# Reshaping a nanobody against a YbaB/EbfC family protein

The target is a nucleoid-associated protein of the YbaB/EbfC family, from Pseudonocardiaceae: MSDPYQVPDMNALLEEVRAQTEQVQRIQRSVEQLEVKGYSRGNEVVATLRGDGRFTDINIDPDAVRRFPARELGEIVLEAVNNGLTKLGEASRAKFAPVIEAAGAAQQ

The starting binder is this nanobody, numbered sequentially along its chain: QLQLVESGGGLVQAGGSLRLSCTASGSLLLVGWFRQGPGKEREFVAVILLPLNYTYYVDSVKGRFTISRDNAKNTLYLQMNSLKSEDTAVYYCAALLSSPPYEFYWGKGTRVTVSS

Folding the sequences together gives this model.
Amino acid sequence: MSDPYQVPDMNALLEEVRAQTEQVQRIQRSVEQLEVKGYSRGNEVVATLRGDGRFTDINIDPDAVRRFPARELGEIVLEAVNNGLTKLGEASRAKFAPVIEAAGAAQQ
Amino acid sequence: QLQLVESGGGLVQAGGSLRLSCTASGSLLLVGWFRQGPGKEREFVAVILLPLNYTYYVDSVKGRFTISRDNAKNTLYLQMNSLKSEDTAVYYCAALLSSPPYEFYWGKGTRVTVSS
């Protein structure tokens, strides 16, 4: 439809740049505001992490401390940590998915 | 100005493997691969979200393709295994800069043809 060598309408170009900038900025703020909890399989441990990947808390059920030797408890903590990292990845993907999908289609 | 240069495309038999690479430097929000098959829209294939390197893939390539990045070399890779004829496409490296105007930058593409 439009000739790729045609000079674009300046108002339409400025609005497109503004809209894209605002969309990406909203996504970045959404990621910064993320707080995600990861759980061990038996819910003995809950790990809390922020959108930047920084862990801010590890909560261990006192019953688990009594029940498990240190090595096994360490493995349970790893379950919670890895679950949290997986969930953060899923949440981040969800925030960026519209931009990624739109980029594919927009290049047509 | 970000330049993206793909390489590694070619002709391969179904079931075979190829590894694509792309040099992409700069401060990026994401980097990845898109593809456009004959008569089709360009679609996302695999991306890495930075800085934590979360990856995700279009469903049709999960388990067969692996995206990775060597930060020391500023090089993005796509390992494509168990290739199918429907993977035939021009593959584009793409990146989204972490600063305004947040445009996608695109490589020129590398052709992958999968013969049966």
């Amino acid at each position: 439809m439009s000739d790729p060598y045609q000079v674009p309408d300046m108002n339409a170009l400025l609005e497109e740049v503004r809209a894209q900038t605002e969309q990406v900025q909203r996504i970045q703020r959404s990621v910064e505001q993320l707080e995600v909890k990861g759980y061990s399989r038996g819910n003995e441990v809950v790990a809390t992490l922020r959108g930047d990947g920084r862990f801010t808390d590890i909560n261990i059920d006192p019953d688990a401390v009594r029940r498990f030797p240190a090595r096994e408890l360490g493995e349970i903590v790893l379950e919670a940590v890895n679950n949290g990292l997986t969930k953060l990845g899923e949440a981040s993907r969800a925030k960026f998915a519209p931009v990624i999908e739109a980029a594919g289609a927009a290049q047509q | 100005q970000l330049q993206l240069v793909e390489s590694g495309g070619g002709l391969v038999q179904a079931g075979g493997s190829l590894r694509l690479s792309c040099t992409a430097s700069g401060s990026l929000l994401l980097v990845g691969w898109f593809r456009q098959g004959p008569g089709k829209e360009r679609e996302f294939v695999a991306v890495i979200l930075l800085p934590l390197n979360y990856t995700y893939y279009v469903d049709s390539v999960k388990g067969r393709f692996t995206i990775s990045r060597d930060n020391a070399k500023n090089t993005l890779y796509l390992q494509m295994n168990s290739l199918k004829s429907e993977d035939t496409a021009v593959y584009y490296c793409a990146a989204l800069l972490s600063s305004p105007p947040y445009e996608f930058y695109w490589g020129k593409g590398t052709r992958v043809t999968v013969s049966s």

Every structure and outcome here is a computed prediction, not a measurement.

## 1. Tyr102 to Arg

What happens if we change the binder's Tyr102 to Arg? The modelled interaction stays about the same. Tyrosine lies against target Thr21, Val24, Gln25 and Gln28, hydrogen bonding to Gln28 and the backbone of Gln20. Arginine lets go of Gln20 and Thr21 but keeps Val24, Gln25 and the Gln28 bond, while binder Leu29 gains target Phe96, which may compensate. The starting design remains the incumbent, our best so far.

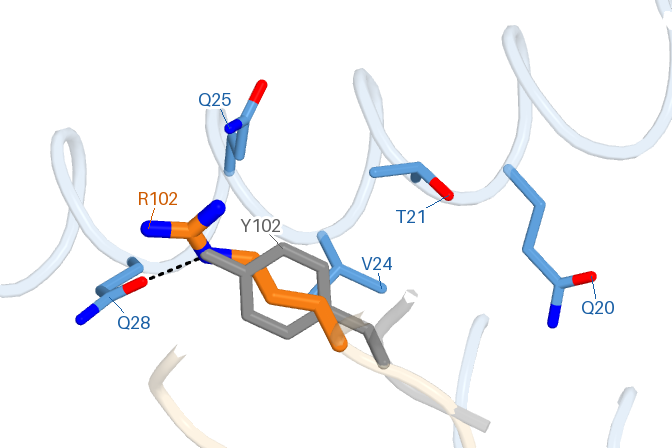
Tyr102 to Arg, with the old side chain gray, the new one orange, and target Gln20, Thr21, Val24, Gln25 and Gln28 blue. In every panel, a dashed line is a polar contact in that particular model; the text goes by what most predictions agree on, which may be fewer bonds.

## 2. Tyr56 to Gln

Does trading a ring for an amide, binder Tyr56 to Gln, make a difference? The modelled interaction hardly moves. Tyrosine touches Arg93 and Ile100 on a target helix, whereas glutamine reaches only Arg93. Binder Phe34 also loses target Ile100 and binder Arg42 loses target Gln107, while binder Leu29 again finds target Phe96. We keep the incumbent.

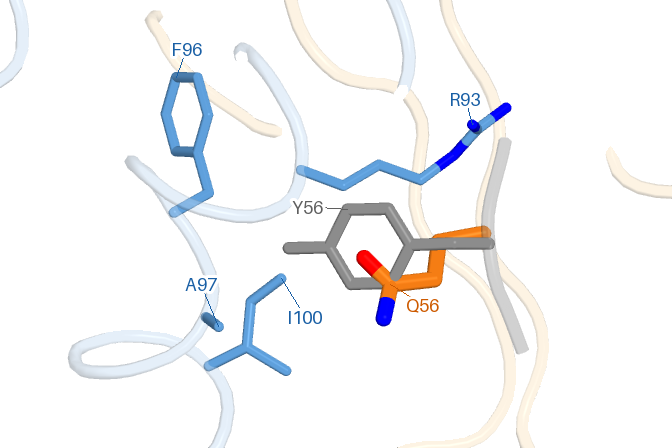
Tyr56 to Gln beside target Arg93, Phe96, Ala97 and Ile100.

## 3. Phe104 to Trp

What about a larger ring, binder Phe104 to Trp? The modelled interaction gets stronger. Phenylalanine rests on target Val99 and Ala103; tryptophan keeps only Ala103, and binder Leu29 picks up target Phe96. A broad indole may cover the surface around a small alanine better, though the contacts alone do not explain the gain. This design becomes the incumbent.

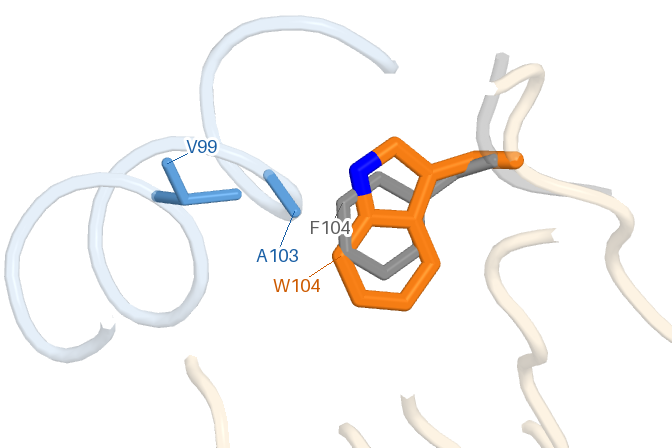
Phe104 to Trp beside target Val99 and Ala103.

## 4. Tyr54 to Phe

What comes of removing a hydroxyl, binder Tyr54 to Phe? The modelled interaction gets much stronger. Tyrosine sits against target Leu85, Leu88 and Gly89 and hydrogen bonds to the Leu85 backbone. Phenylalanine retains just Leu88 and Gly89, and a backbone hydrogen bond from binder Pro101 to target Thr21 goes too.

Perhaps the hydroxyl costs more to strip of water than its bond repays on this largely nonpolar stretch of helix. The new incumbent carries both Phe54 and Trp104.

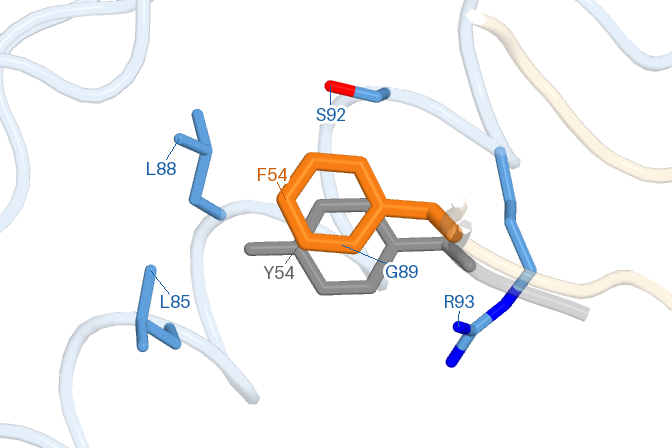
Tyr54 to Phe among target Leu85, Leu88, Gly89, Ser92 and Arg93.

## 5. Phe54 to Arg

How does the same spot respond to a charge, binder Phe54 to Arg? The modelled interaction becomes far weaker. Phenylalanine covers target Leu88 and Gly89, but with arginine the binder cannot be placed reliably, so we have no new contacts to read. A charged group probably suits this nonpolar patch poorly. Phe54 stays.

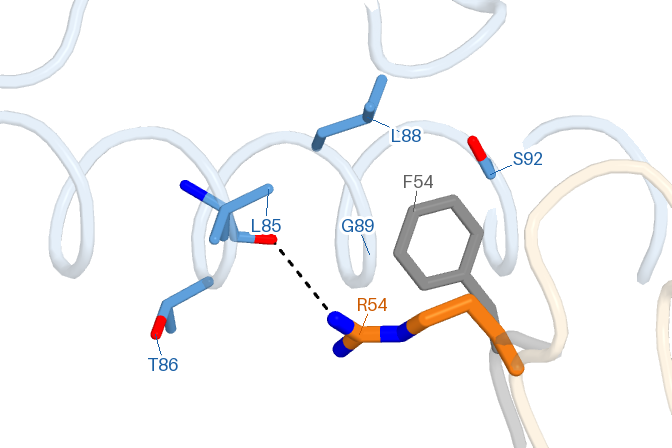
Phe54 to Arg near target Leu85, Thr86, Leu88, Gly89 and Ser92.

## 6. Val47 to Ile

And if we add a single carbon, binder Val47 to Ile? This step leaves the modelled interaction essentially unchanged. Either side chain meets target Ile100, suggesting that both branched hydrocarbons serve there. The backbone of binder Pro101 regains its hydrogen bond to target Thr21 without evident benefit, and the incumbent stands.

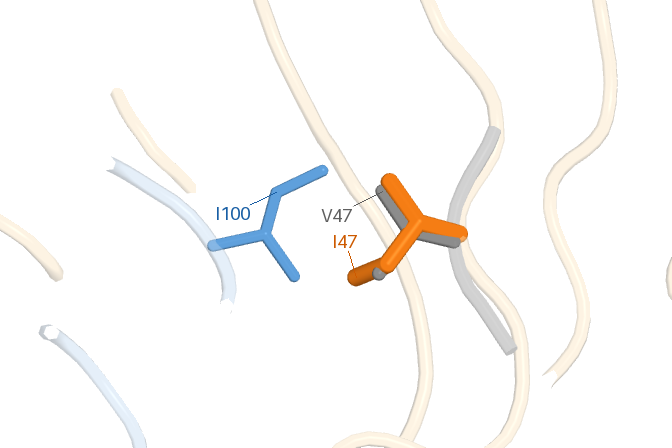
Val47 to Ile opposite target Ile100.

## 7. Tyr56 to Thr

What would you expect from shortening binder Tyr56 to Thr? The modelled interaction holds roughly steady. In the incumbent, tyrosine spans target Arg93, Ala97 and Ile100 and hydrogen bonds to Glu101; threonine touches only Arg93. Binder Leu30 also leaves target Ile100, and binder Arg42 leaves target Gly104 and Gln107. The contacts do not tell us why these losses cost so little. We keep tyrosine.

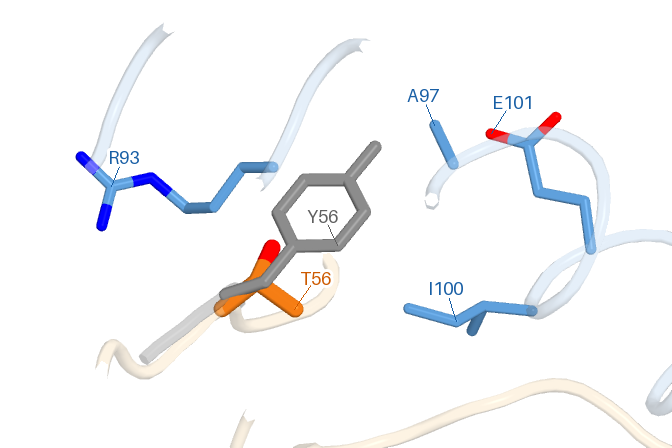
Tyr56 to Thr alongside target Arg93, Ala97, Ile100 and Glu101.

## 8. Leu30 to Arg

Where does changing binder Leu30 to Arg take us? It gives a much weaker modelled interaction. Leucine bridges target Phe96 and Ile100, while arginine holds only Phe96. Binder Leu49 loses that same ring, and binder Tyr102 loses its hydrogen bond to target Gln28. New contacts elsewhere, with target Gly53 and Thr21, do not make up the difference. The likely trouble is a charge beside hydrophobic side chains, and the substitution is dropped.

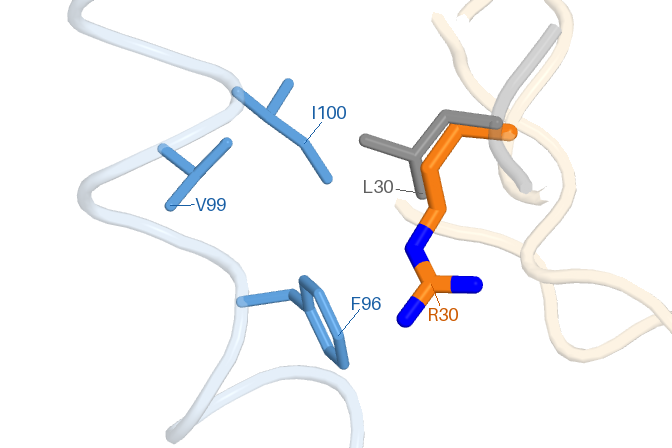
Leu30 to Arg facing target Phe96, Val99 and Ile100.

## 9. Leu29 to His

Next door, how does binder Leu29 to His fare? The modelled interaction weakens sharply. Histidine touches target Gln28 and Phe96 just as leucine does, but its polar, rigid ring may fit them less well. Although binder Trp104 gains target Val99, binder Leu30 loses target Phe96, and the hydrogen bonds from binder Tyr56 to target Glu101 and binder Tyr102 to target Gln28 disappear. Leu29 is retained.

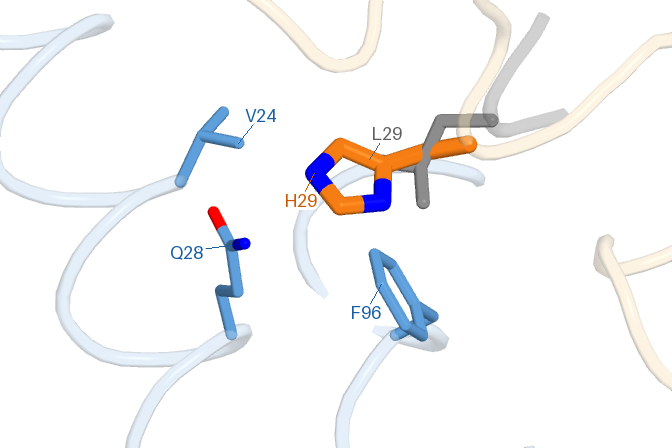
Leu29 to His with target Val24, Gln28 and Phe96.

## 10. Tyr56 to Gln

What does binder Tyr56 to Gln do now that Phe54 and Trp104 are in place? The modelled interaction gets weaker. Glutamine keeps target Arg93 but gives up Ala97, Ile100 and the Glu101 hydrogen bond. Binder Leu30 and Phe44 also part from target Phe96 and Glu101, respectively. This substitution is neutral in step 2, so its effect appears to depend on the surrounding design. The incumbent is unchanged.

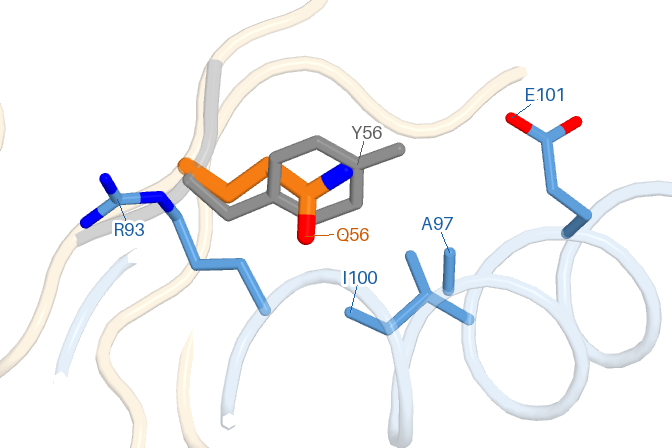
Tyr56 to Gln next to target Arg93, Ala97, Ile100 and Glu101.

## 11. Phe54 to Val

How does a smaller hydrophobic group compare, binder Phe54 to Val? The modelled interaction comes out weaker. Valine keeps target Gly89 and adds Arg93 but no longer reaches Leu88. Binder Leu52 now meets target Leu88 and Gly53, while binder Leu30 loses target Phe96. Hydrophobicity alone seems insufficient; a flat ring may lie better over the helix surface that glycine leaves open. We stay with Phe54.

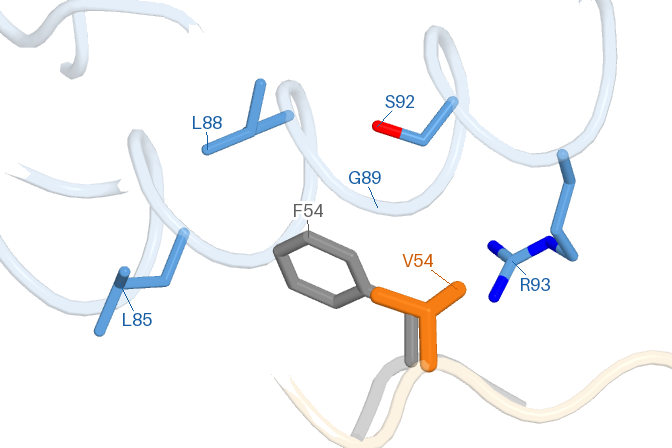
Phe54 to Val among target Leu85, Leu88, Gly89, Ser92 and Arg93.

## 12. Leu49 to Met

Suppose we try a more flexible chain, binder Leu49 to Met? There is little change in the modelled interaction. Both residues lie against target Ser92, Arg93 and Phe96, as we might expect from nonpolar chains of similar volume. Binder Leu52 adds target Asp52 and Gly53, and binder Pro101 bonds to target Thr21, but the incumbent keeps its place.

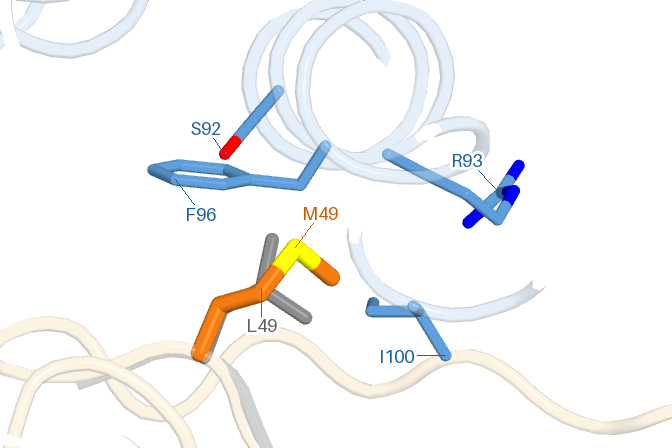
Leu49 to Met beside target Ser92, Arg93, Phe96 and Ile100.

## 13. Tyr56 to Asp

What follows from a negative charge, binder Tyr56 to Asp? The modelled interaction weakens. Aspartate forms a salt bridge with target Arg93 but surrenders Ala97, Ile100 and the Glu101 bond. Elsewhere the binder gains contacts with target Ile100 and Val99, while its Leu29 loses target Phe96 and its Phe44 loses target Glu101.

Since threonine is tolerated, the missing ring is unlikely to be the whole reason; repulsion from Glu101 may contribute. We discard the substitution.

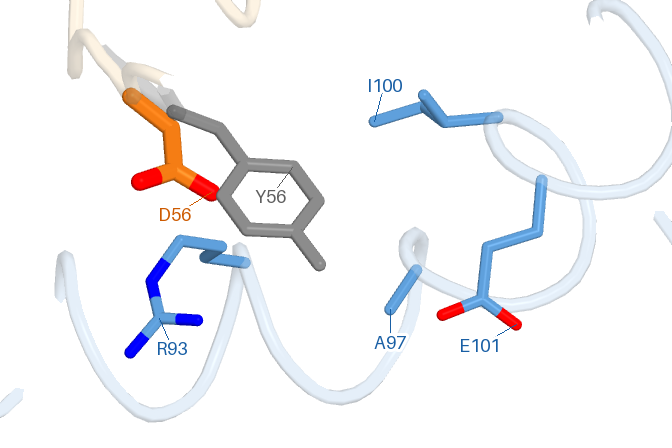
Tyr56 to Asp near target Arg93, Ala97, Ile100 and Glu101.

## 14. Tyr56 to Trp

And a bulkier aromatic, binder Tyr56 to Trp? The modelled interaction is about as strong as before. Tryptophan keeps target Arg93 and Ile100 and exchanges Ala97 and the Glu101 bond for Ser92 and Phe96. Around it, binder Phe34 and Trp104 gain contacts while binder Leu30, Phe44 and Val47 lose some. It looks like an even trade, and Tyr56 remains.

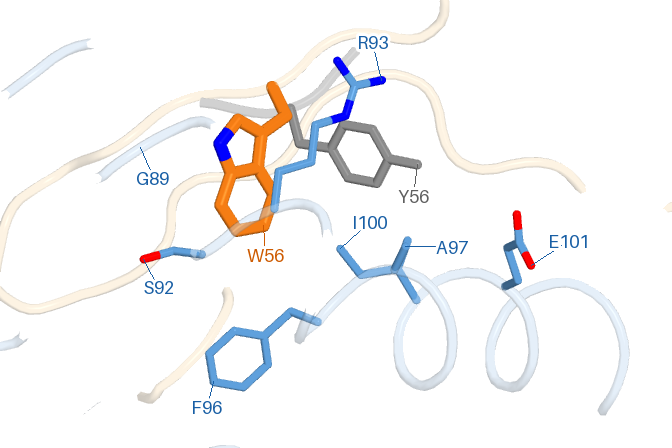
Tyr56 to Trp with target Ser92, Arg93, Phe96, Ala97, Ile100 and Glu101.

## 15. Leu52 to Gln

Which way does a polar replacement, binder Leu52 to Gln, move things? It makes the modelled interaction weaker. Leucine only grazes target Leu88 and the loop of Gly51, Asp52 and Gly53. Glutamine hydrogen bonds to the Gly51 backbone, and binder Tyr56 gains bonds to the backbone of target Gly89 and Arg93.

However, binder Leu30, Phe44 and Leu49 lose target Phe96, Glu101 and Ser92, respectively. The new bonds must compete with water and may not repay the lost packing. Leu52 stays.

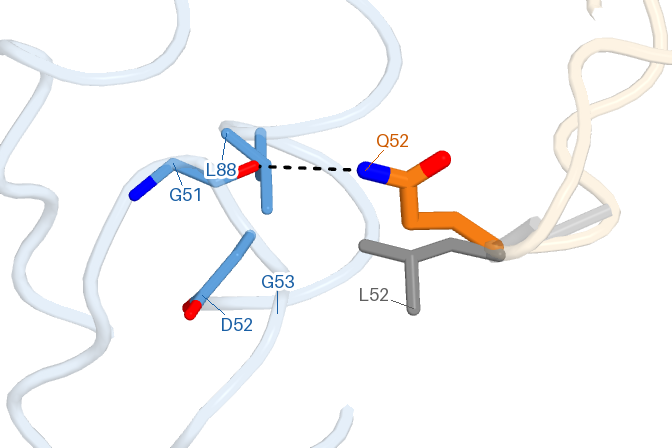
Leu52 to Gln by target Gly51, Asp52, Gly53 and Leu88.

## 16. Leu49 to Phe

What if we introduce a ring, binder Leu49 to Phe? The modelled interaction gets far weaker. Of leucine's target partners, Ser92, Arg93 and Phe96, only Phe96 remains. Binder Tyr56 also comes off target Ala97, though binder Leu52 gains target Asp52 and Gly53. Given that methionine is tolerated, a rigid ring is probably too bulky for this space. We keep leucine.

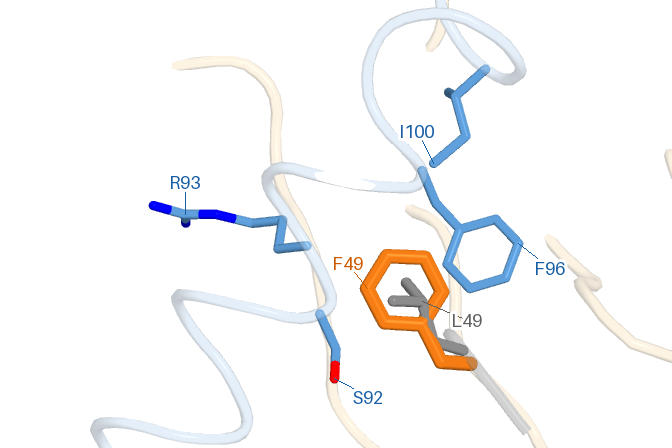
Leu49 to Phe facing target Ser92, Arg93, Phe96 and Ile100.

## 17. Phe54 to Trp

How does enlarging binder Phe54 to Trp turn out? We get a weaker modelled interaction. Tryptophan preserves the contacts with target Leu88 and Gly89 and extends to Leu85, while binder Leu30 loses target Phe96. Like tyrosine, it adds size and a polar group, either of which may sit poorly here. The incumbent retains Phe54.

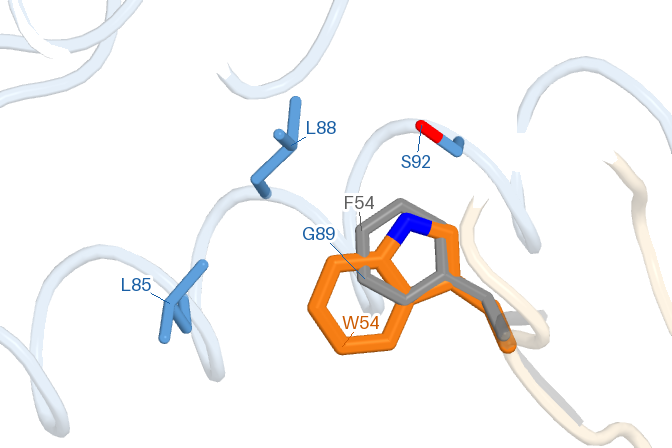
Phe54 to Trp alongside target Leu85, Leu88, Gly89 and Ser92.

## 18. Leu30 to Val

What is the effect of trimming binder Leu30 to Val? The modelled interaction stays roughly level. Valine still reaches target Phe96 and Ile100, while binder Leu52 adds target Asp52 and Gly53 and binder Trp104 adds target Val99. Set beside arginine, this suggests that nonpolar character matters more here than exact length. The incumbent holds.

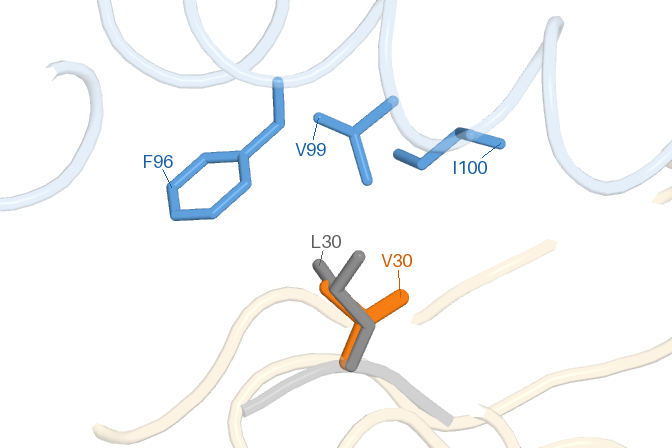
Leu30 to Val opposite target Phe96, Val99 and Ile100.

## 19. Trp104 to Val

What do you predict for binder Trp104 to Val? The modelled interaction is much weaker. Tryptophan rests on target Ala103, but the valine design yields no trustworthy arrangement of the complex to inspect. Valine may be too short to cover a surface that phenylalanine and tryptophan both reach. Trp104 stays.

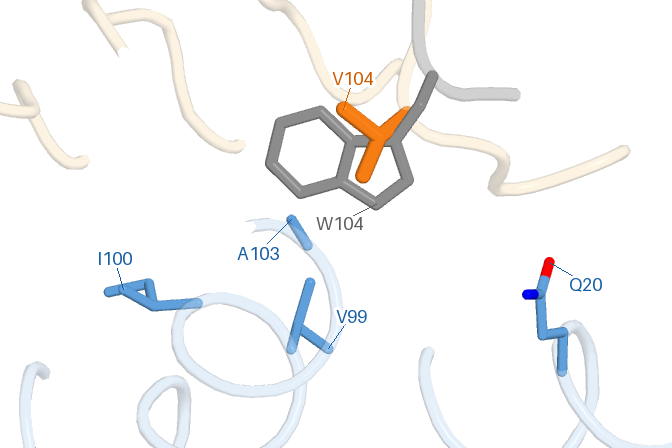
Trp104 to Val near target Gln20, Val99, Ile100 and Ala103.

## What this target wants from a binder

The best design combines Phe104 to Trp with Tyr54 to Phe. Its interface is confidently predicted, and its modelled interaction is much stronger than that of the start.

Its sequence is: QLQLVESGGGLVQAGGSLRLSCTASGSLLLVGWFRQGPGKEREFVAVILLPLNFTYYVDSVKGRFTISRDNAKNTLYLQMNSLKSEDTAVYYCAALLSSPPYEWYWGKGTRVTVSS

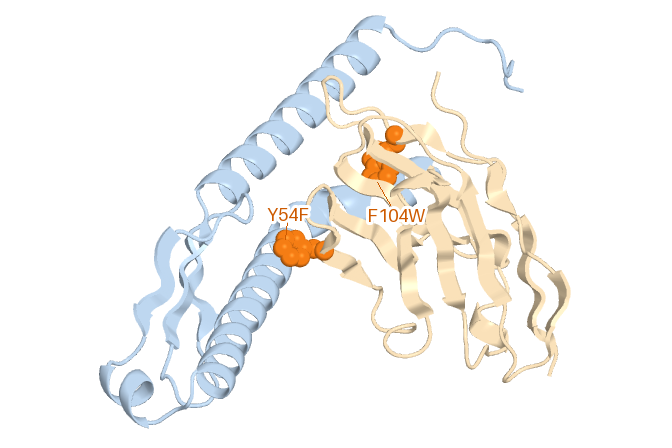
The whole final complex, with the target pale blue, the binder pale orange, and binder Phe54 and Trp104 as orange spheres.

The predictions favor a largely hydrophobic face laid along the target's helices. At binder position 54, over target Leu88 and Gly89, they prefer phenylalanine to tyrosine, tryptophan, valine or arginine. At position 104, over target Ala103, they prefer a large aromatic, with tryptophan the best of those tried.

Around target Phe96 and Ile100, they favor nonpolar, nonaromatic binder side chains: leucine at 29, leucine or valine at 30, valine or isoleucine at 47, and leucine or methionine at 49. Binder position 56, by target Arg93, accepts tyrosine, tryptophan or threonine. Position 102, by target Gln28, accepts tyrosine or arginine, at least in the starting design.

The predictions argue against arginine at binder positions 30 and 54, histidine at 29, phenylalanine at 49 and valine at 104. They also disfavor glutamine at 52 and, in the improved design, glutamine or aspartate at 56. On this surface, well-fitted nonpolar packing appears to do more for predicted binding than an added hydrogen bond or salt bridge.